# Substitutions in a minibinder against KipR

A tyrosine on a β-strand of the target offers a binder both an aromatic ring to lean against and a backbone to pair with. It belongs to the IclR-ED domain of KipR, an HTH-type transcriptional regulator from *Bacillus subtilis*.

Target sequence: IRKIAKPVMEELCREVDEAVQLIMRDGNEAIYVEKIEGTQTVRLYTAIGRRSPLYAGACARSILSFLPREEIEAYIKQTELISIGSGTITDPEKLLQEIDASVQNGYTVSYSELENYTAAIGAPIFNHERQVAAGISIAGFEARFTEDRLPYLTEKVKDAALQISRKIGY

Starting minibinder, 83 residues: MRRFRRARQARAALRRILAAQRRAGQTEPPDGALVIEIDPDGKVDGISDELLLRILQDAEAQGGPEVVFVPASPEAEAALLRD

Folding the sequences together gives this model.
Amino acid sequence: IRKIAKPVMEELCREVDEAVQLIMRDGNEAIYVEKIEGTQTVRLYTAIGRRSPLYAGACARSILSFLPREEIEAYIKQTELISIGSGTITDPEKLLQEIDASVQNGYTVSYSELENYTAAIGAPIFNHERQVAAGISIAGFEARFTEDRLPYLTEKVKDAALQISRKIGY
Amino acid sequence: MRRFRRARQARAALRRILAAQRRAGQTEPPDGALVIEIDPDGKVDGISDELLLRILQDAEAQGGPEVVFVPASPEAEAALLRD
């Protein structure tokens, strides 16, 4: 999946000039498996191999939100939602509401959930069985994620996710 | 009216952080770091001086974001570290 995703991630980065991440699920965690760095003077650095809980941030939630409902509910019941950044969602009911919105919109969004001063937008990548196999996201300095820019950014992230999904049989 | 005092505070904090980074010999940012490129005048394209001061203050407080400053050029590094 990394080889297939990388050209699409590079094009996304060229279009929006924000860091692009590819994440995969490993149990109850997300692992960052690929990245493309942007050229902005203020930018977010994320190490390949980083692990985060599935509930925190738009990147990991792009996987969690699109799992089967029973699996989402089981995850929330067995997971303590601790604060990591100033925007981390720590209330299970609010987390479910955010997940429901993400499913309706087709993308996830977060502000300062893992790192302060950051924003992220994520979207799911589906395999040929219509199961979420990975997530793609952009992330960067929160001030650049303005209300006027969000429709453009969300469209580009969703399109990139769809391109990768189709290439892996979706 | 208090712009000169804030600018002096920001420059001093920036110099401390850059000196510490140079002494540590860092080659990669920590995971989750905000990487901030600084010009010779201590300015960051796209960030106001007020916001930059706030980021610097948060970076020096325990539990703030990890922030790594990168001089935009060798000339910028020399200028920023000069007294």
């Amino acid at each position: 999946i990394r080889k297939i995703a990388k050209p699409v991630m590079e094009e996304l980065c060229r279009e929006v000039d924000e860091a692009v991440q590819l994440i995969m699920r490993d149990g109850n965690e997300a692992i960052y498996v690929e990245k493309i760095e942007g050229t902005q003077t203020v930018r977010l650095y994320t190490a390949i191999g980083r692990r985060s809980p599935l509930y925190a941030g738009a990147c990991a939630r792009s996987i969690l939100s699109f799992l089967p409902r029973e699996e989402i509910e089981a995850y929330i019941k067995q997971t303590e939602l601790i604060s990591i950044g100033s925007g981390t969602i720590t209330d299970p009911e609010k987390l479910l509401q955010e997940i429901d919105a993400s499913v309706q919109n087709g993308y996830t969004v977060s502000y300062s959930e893992l790192e302060n001063y950051t924003a992220a937008i994520g979207a799911p990548i589906f395999n040929h069985e219509r199961q979420v196999a990975a997530g793609i996201s952009i992330a960067g300095f929160e001030a650049r994620f303005t209300e006027d820019r969000l429709p453009y950014l969300t469209e580009k992230v969703k399109d990139a996710a769809l391109q990768i999904s189709r290439k892996i049989g979706y | 009216m208090r712009r000169f005092r804030r600018a002096r505070q920001a420059r001093a904090a920036l110099r401390r952080i850059l000196a510490a980074q140079r002494r540590a010999g860092q080659t990669e940012p920590p995971d989750g770091a905000l990487v901030i490129e600084i010009d010779p005048d201590g300015k960051v394209d796209g960030i106001s001086d007020e916001l930059l001061l706030r980021i610097l203050q948060d970076a020096e407080a325990q539990g703030g974001p990890e922030v790594v400053f990168v001089p935009a050029s060798p000339e910028a590094e020399a200028a920023l570290l000069r007294d």

Every structure here, and every gain, loss or lack of change, is a computational estimate rather than a measurement.

That tyrosine is target Y45. The binder's first strand pairs with it and with target T41 and R43, while the preceding loop reaches target A47 and R50. The binder's second helix covers target Y117 and F141. Each step is built on and compared with the reference, the best design so far.

## A33W

What happens when tryptophan replaces the alanine in the binder's first strand? Predicted affinity falls sharply, and A33 stays.

Either residue makes a backbone hydrogen bond with target Y45, but the salt bridge between binder D31 and target R50 disappears. The bulky indole may force a local adjustment, for which new contacts from binder L34 and L51 do not compensate.

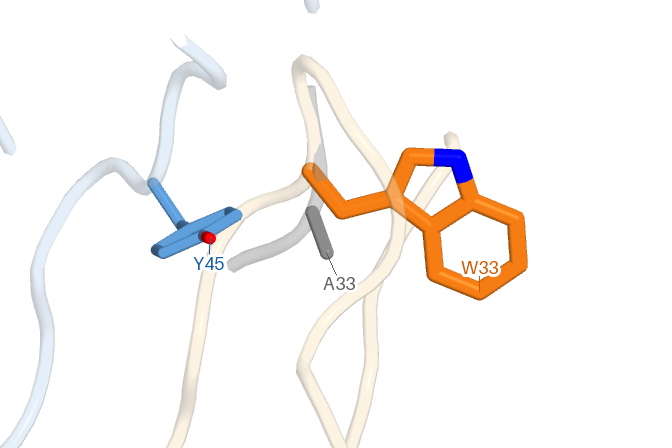
A33W beside target Y45, with the old side chain in gray, the new in orange and the target in blue. Here and below, any dashes link polar atoms that lie close in one sampled model; the text counts only contacts that most of the models share.

## L51I

Does it matter if a leucine in the binder's second helix becomes its isomer, isoleucine? The substitution is predicted to be neutral, so the reference keeps L51.

Leucine rests against target F141, whereas isoleucine has no steady partner, and binder I55 also loses touch with that ring. This helix appears to tolerate some loosening around target F141.

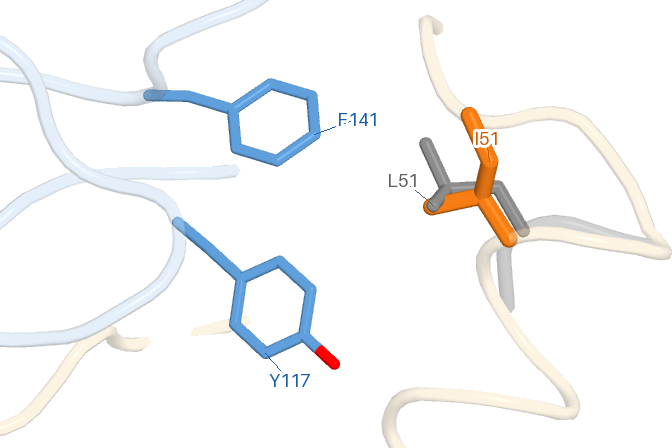
L51I with target Y117 and F141.

## P65S

How does the binder respond to serine in place of its loop proline at 65? Predicted affinity hardly moves, and the substitution is set aside.

The proline's contact with target Y117 goes, while binder L51 gains one with the same ring. Either the proline contributes little or the leucine makes up the difference.

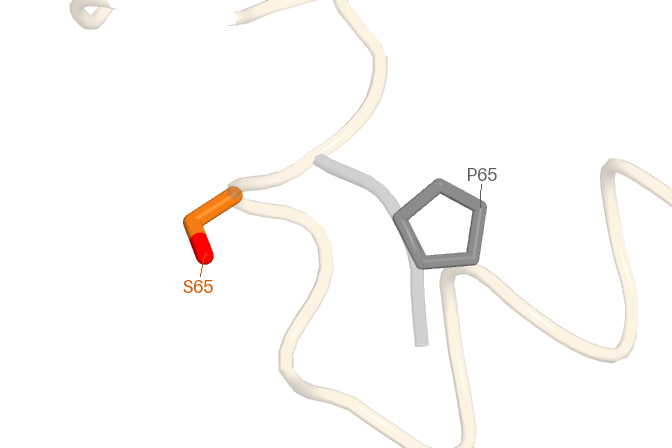
P65S, with the old binder superimposed on the new pose.

## Q26I/P30A/P40E

What follows from changing a glutamine and two prolines in the binder's loops together? The combination is predicted to be beneficial and becomes the reference.

Binder positions 26 and 40 have no steady target contact before or after, and position 30 only grazes target Y45 as either proline or alanine. The contacts do not explain the gain, and no single substitution can take the credit.

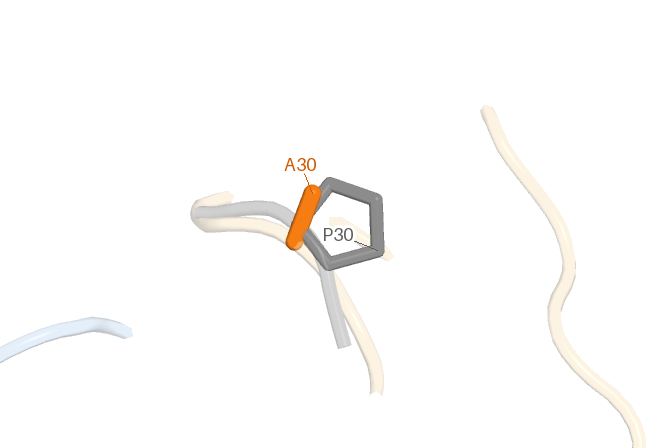
The P30A substitution in close-up.

## I17M

What does methionine do in place of isoleucine in the binder's first helix? It brings a slight predicted gain and is carried forward.

Neither side chain has a lasting contact with the target. Flexible, unbranched methionine might sit better within the binder's own fold, but the interface offers no explanation.

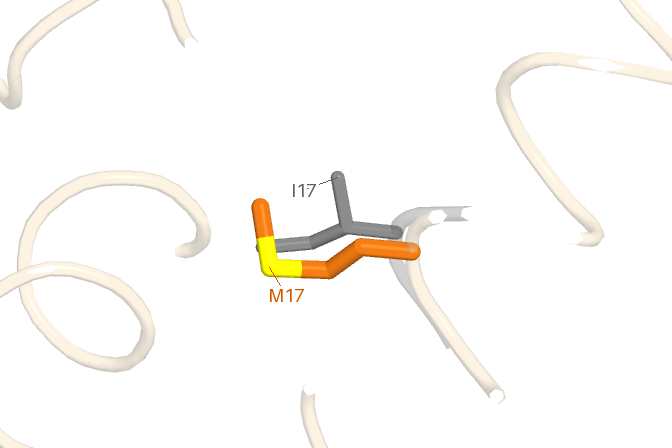
A close view of I17M.

## D45Y

Does tyrosine in place of the binder's loop aspartate make a difference? It is predicted to be harmless but no better, and D45 remains.

This binder position hydrogen-bonds to target T41 through its backbone in both versions, which may be why such different side chains serve equally well. Elsewhere, binder R54 gains a hydrogen bond and packing with target Y117 as binder D58 eases off the ring.

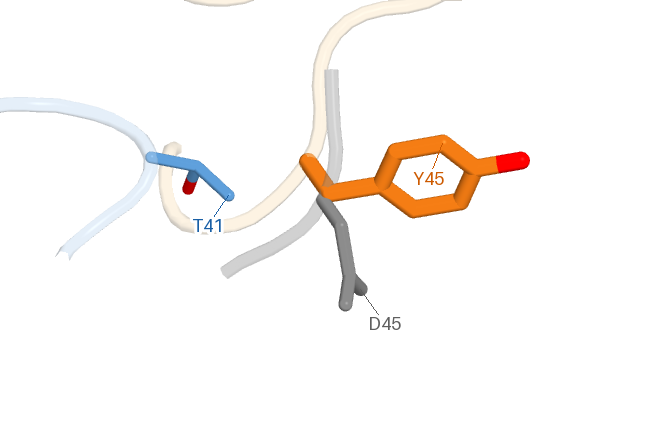
Binder D45Y next to target T41.

## V44S

What if the neighboring loop valine of the binder becomes serine? Predicted affinity falls, so the reference retains valine.

Valine only brushes target V42, and serine is similarly marginal against target T41 and V42. Farther off, binder P65 leaves target Y117 and binder L34 meets target F141. The hydrophobic valine may help hold the binder's shape, since its direct contacts hardly account for the loss.

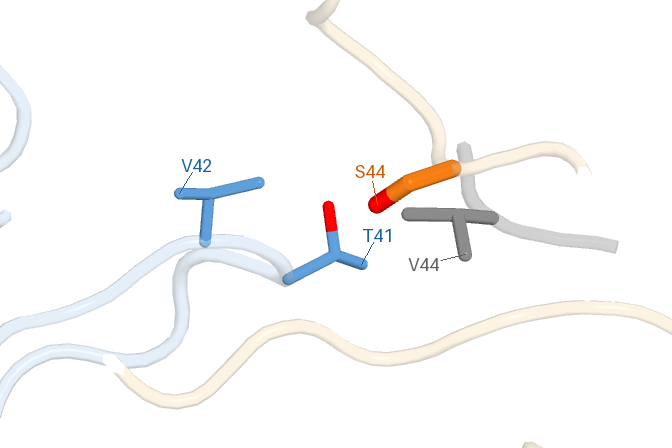
V44S with target T41 and V42.

## P29F

How does phenylalanine fare in place of proline in the loop before the binder's first strand? The result is a large predicted loss, and P29 is kept.

Both residues lie against target Y45, and no other contact changes, so the cause is not evident. Aromatic rings often pair well, but this large, rigid one may fit the available space poorly.

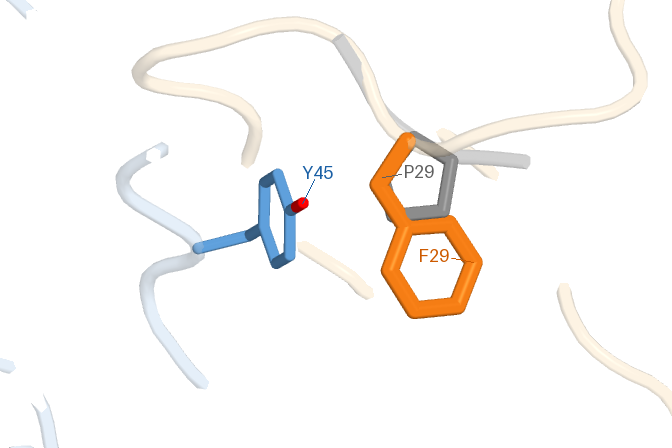
P29F alongside target Y45.

## P29L

What about leucine at the same position? This substitution is predicted to be neutral, leaving the reference as it is.

Leucine preserves the contact with target Y45, and binder R54 settles against target Y117. Proline's constrained backbone therefore seems dispensable here. The trouble with phenylalanine more likely lies in its size or shape, since both aliphatic residues are accepted.

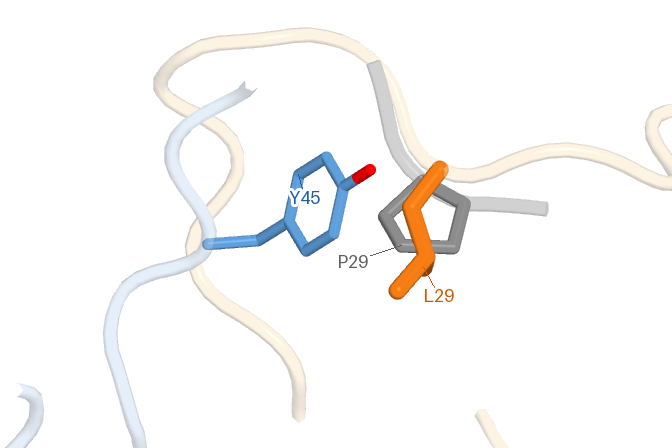
P29L alongside target Y45.

## L81F

What comes of exchanging leucine for phenylalanine in the binder's third helix? The exchange is predicted to boost binding, and F81 joins the reference.

Neither residue makes steady contact with the target, so the interface does not account for the result. One possibility is that the larger ring improves packing within the binder.

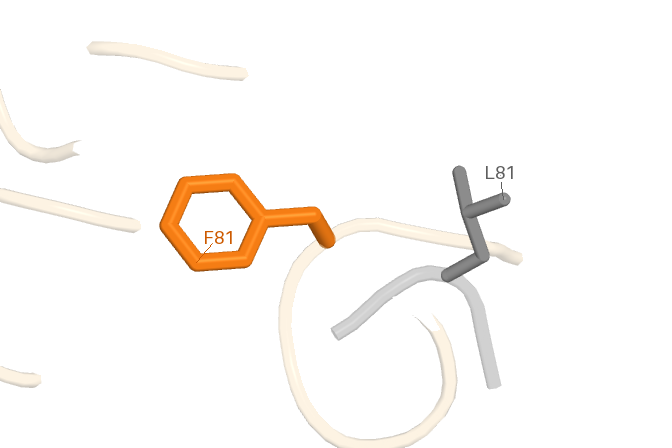
A close view of L81F.

## D58V

How does valine compare with aspartate at position 58 in the binder's second helix? It is predicted to be deleterious, and D58 stays.

Aspartate both touches target Y117 and hydrogen-bonds to it, while valine keeps only the touch. A carboxylate is a good acceptor for a tyrosine hydroxyl, so the missing bond is a plausible cause. Valine's weak preference for helices may also matter.

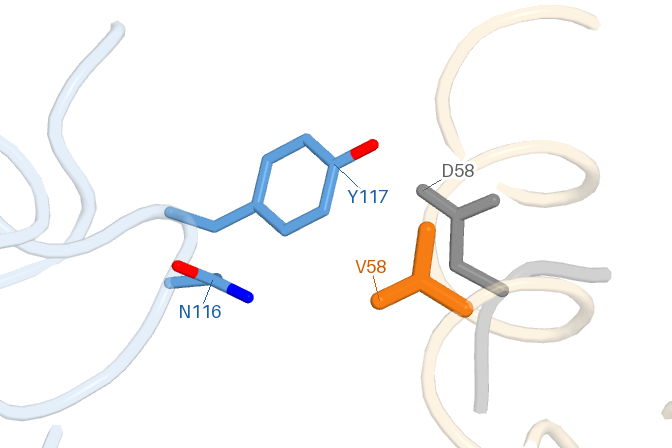
D58V with target N116 and Y117.

## I55Q

What is the effect of glutamine in place of isoleucine one turn earlier in that helix? Predicted affinity drops steeply, and the substitution is discarded.

Isoleucine spans target Y117 and F141, whereas glutamine reaches only Y117. Among other shifts, binder L51 leaves target F141 and binder D58 loses its hydrogen bond to target Y117, though binder A59 and P65 find new contacts. A polar amide probably suits this aromatic patch poorly and unsettles the helix.

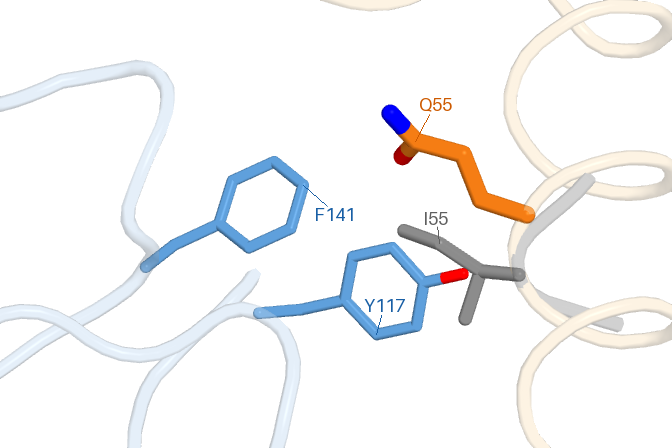
I55Q with target Y117 and F141.

## A33G

What happens when the alanine in the binder's first strand is trimmed to glycine? This is predicted to diminish binding, so alanine is retained.

The backbone bond from position 33 to target Y45 survives, but that from binder G32 is lost. The preceding loop also rearranges: binder E28 reaches target Y45, and binder D31 trades its earlier contacts with target A47 for a backbone bond. Glycine may leave the strand too flexible, just as tryptophan may crowd it.

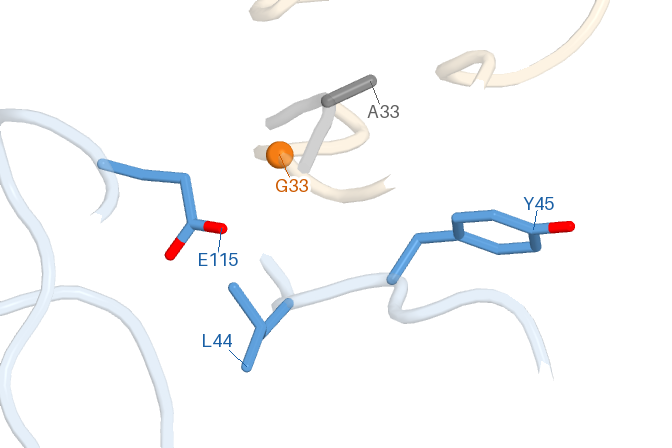
A33G with target L44, Y45 and E115.

## L51T/R54K/L56F

How do three simultaneous substitutions in the binder's second helix turn out? Predicted affinity probably falls, although the result is uncertain, and none is adopted.

T51 contacts target F141 as leucine does, K54 skims target Y117 as arginine does, and binder position 56 still has no steady partner. Threonine is less hydrophobic and less suited to helices than leucine, but the contacts give no explanation and the three effects cannot be separated.

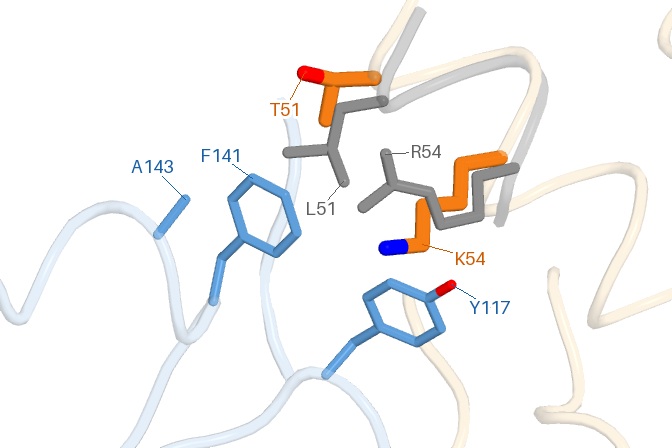
L51T/R54K with target Y117, F141 and A143.

## V35W

What does tryptophan do in place of valine in the binder's first strand? It is predicted to be very harmful, and V35 remains.

The backbone bond and packing with target R43 persist. However, binder E37 no longer lies against that arginine, binder D45 loses its bond to target T41, and binder L51 parts from target F141. Binder L34 now meets target Y117 and T118, suggesting that the added bulk shifts how the binder sits.

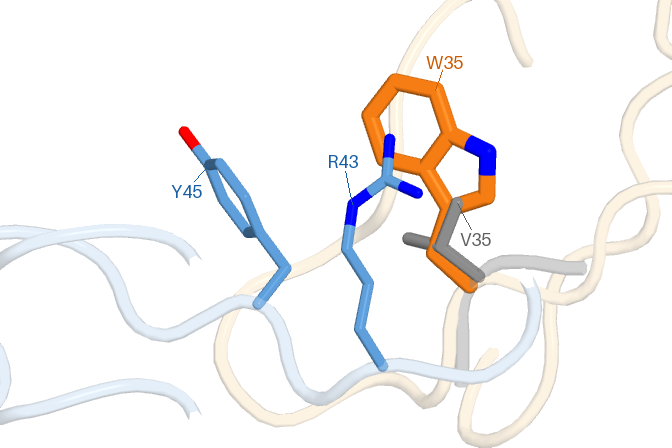
V35W with target R43 and Y45.

## D31P

What if proline replaces the aspartate just before the binder's first strand? There is a predicted loss, and the reference keeps D31.

Proline still nestles against target A47 and R50, but lacks aspartate's hydrogen bond to the A47 backbone and its salt bridge with R50. With neither a polar side chain nor a backbone NH, it is poorly equipped to replace them. Either missing interaction, or a stiffer loop, could be responsible.

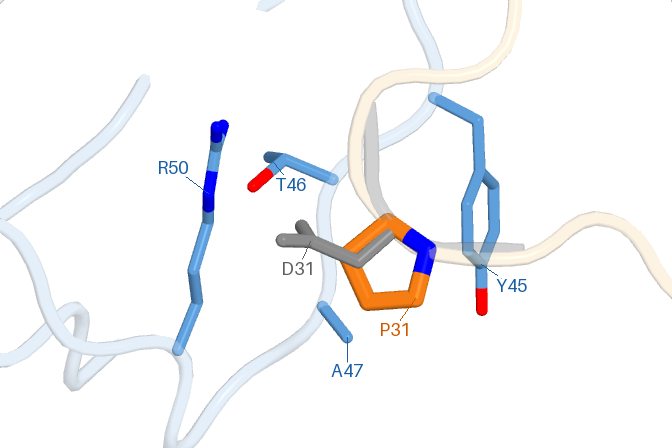
D31P with target Y45, T46, A47 and R50.

## P71E

How does glutamate fare in place of proline in the binder's second strand? Predicted affinity rises, and E71 enters the reference.

Proline has no steady target contact, whereas glutamate forms a salt bridge with target R43. Binder E37 stops lying against that arginine but keeps its own salt bridge to it. The added charge pairing is the likely benefit, though removing proline from a strand may help too.

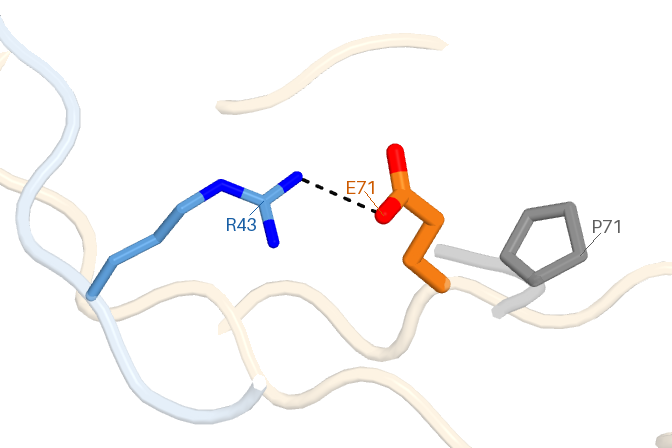
P71E with target R43, the old binder superimposed on the new pose.

## D31W

What results from tryptophan at binder position 31? Predicted affinity is about level, so the substitution is not carried forward.

Tryptophan gives up the salt bridge with target R50, but lies across target A47, G49 and R50 and bonds to A47 backbone to backbone. Binder G32 loses its bond to target Y45, while binder V35 reaches that tyrosine and binder Q62 bonds to target N116. The charge thus seems replaceable. Aspartate and tryptophan both hydrogen-bond to target A47, which may be what separates them from proline.

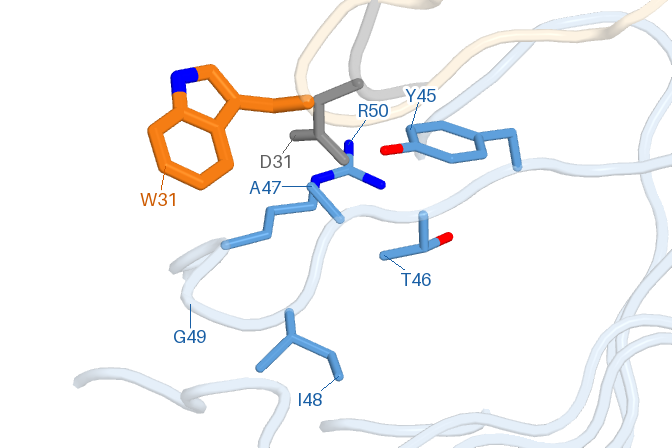
D31W with target Y45, T46, A47, I48, G49 and R50.

## I17M/Q26I/P30A/P40E/P71E/L81F

The best design overall is the reference established by P71E. It carries these six substitutions, shows a large predicted gain over the start and has a confidently modelled interface.

Final sequence: MRRFRRARQARAALRRMLAAQRRAGITEPADGALVIEIDEDGKVDGISDELLLRILQDAEAQGGPEVVFVEASPEAEAALFRD

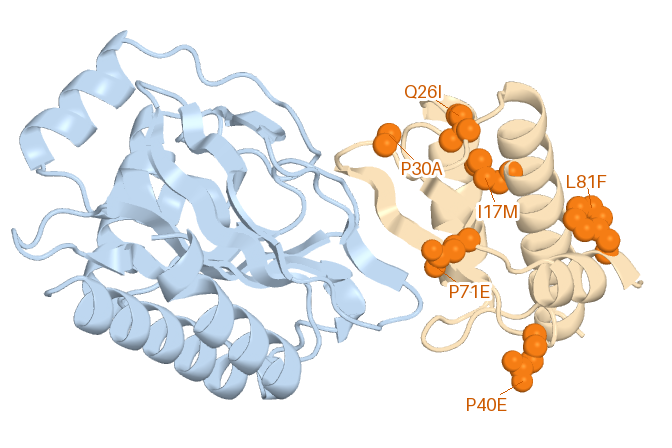
The final complex, with the target in pale blue, the binder in pale orange and side chains that differ from the start as orange spheres.

The predictions favor a binder that pairs its backbone with target T41, R43 and Y45, here through G32, A33, V35 and E37. This strand does best with compact side chains at 33 and 35, alanine and valine respectively. Acidic binder residues at 37 and 71 complement target R43. In the preceding loop, the models accept proline or leucine at binder 29 against target Y45, and prefer a residue at binder 31 that can hydrogen-bond to target A47.

Over target Y117 and F141, they favor hydrophobic isoleucine at binder 55 and a hydrogen-bonding aspartate at 58, while 51 accepts leucine or isoleucine. Binder L34 and I47 provide hydrophobic cover for target V42, though neither is varied here. Positions with little or no target contact also count, as the predicted preferences for binder V44, F81 and, slightly, M17 show.

The predictions argue against tryptophan at binder 33 or 35, phenylalanine at 29 and glutamine at 55 most strongly, followed by glycine at 33, proline at 31, serine at 44 and valine at 58.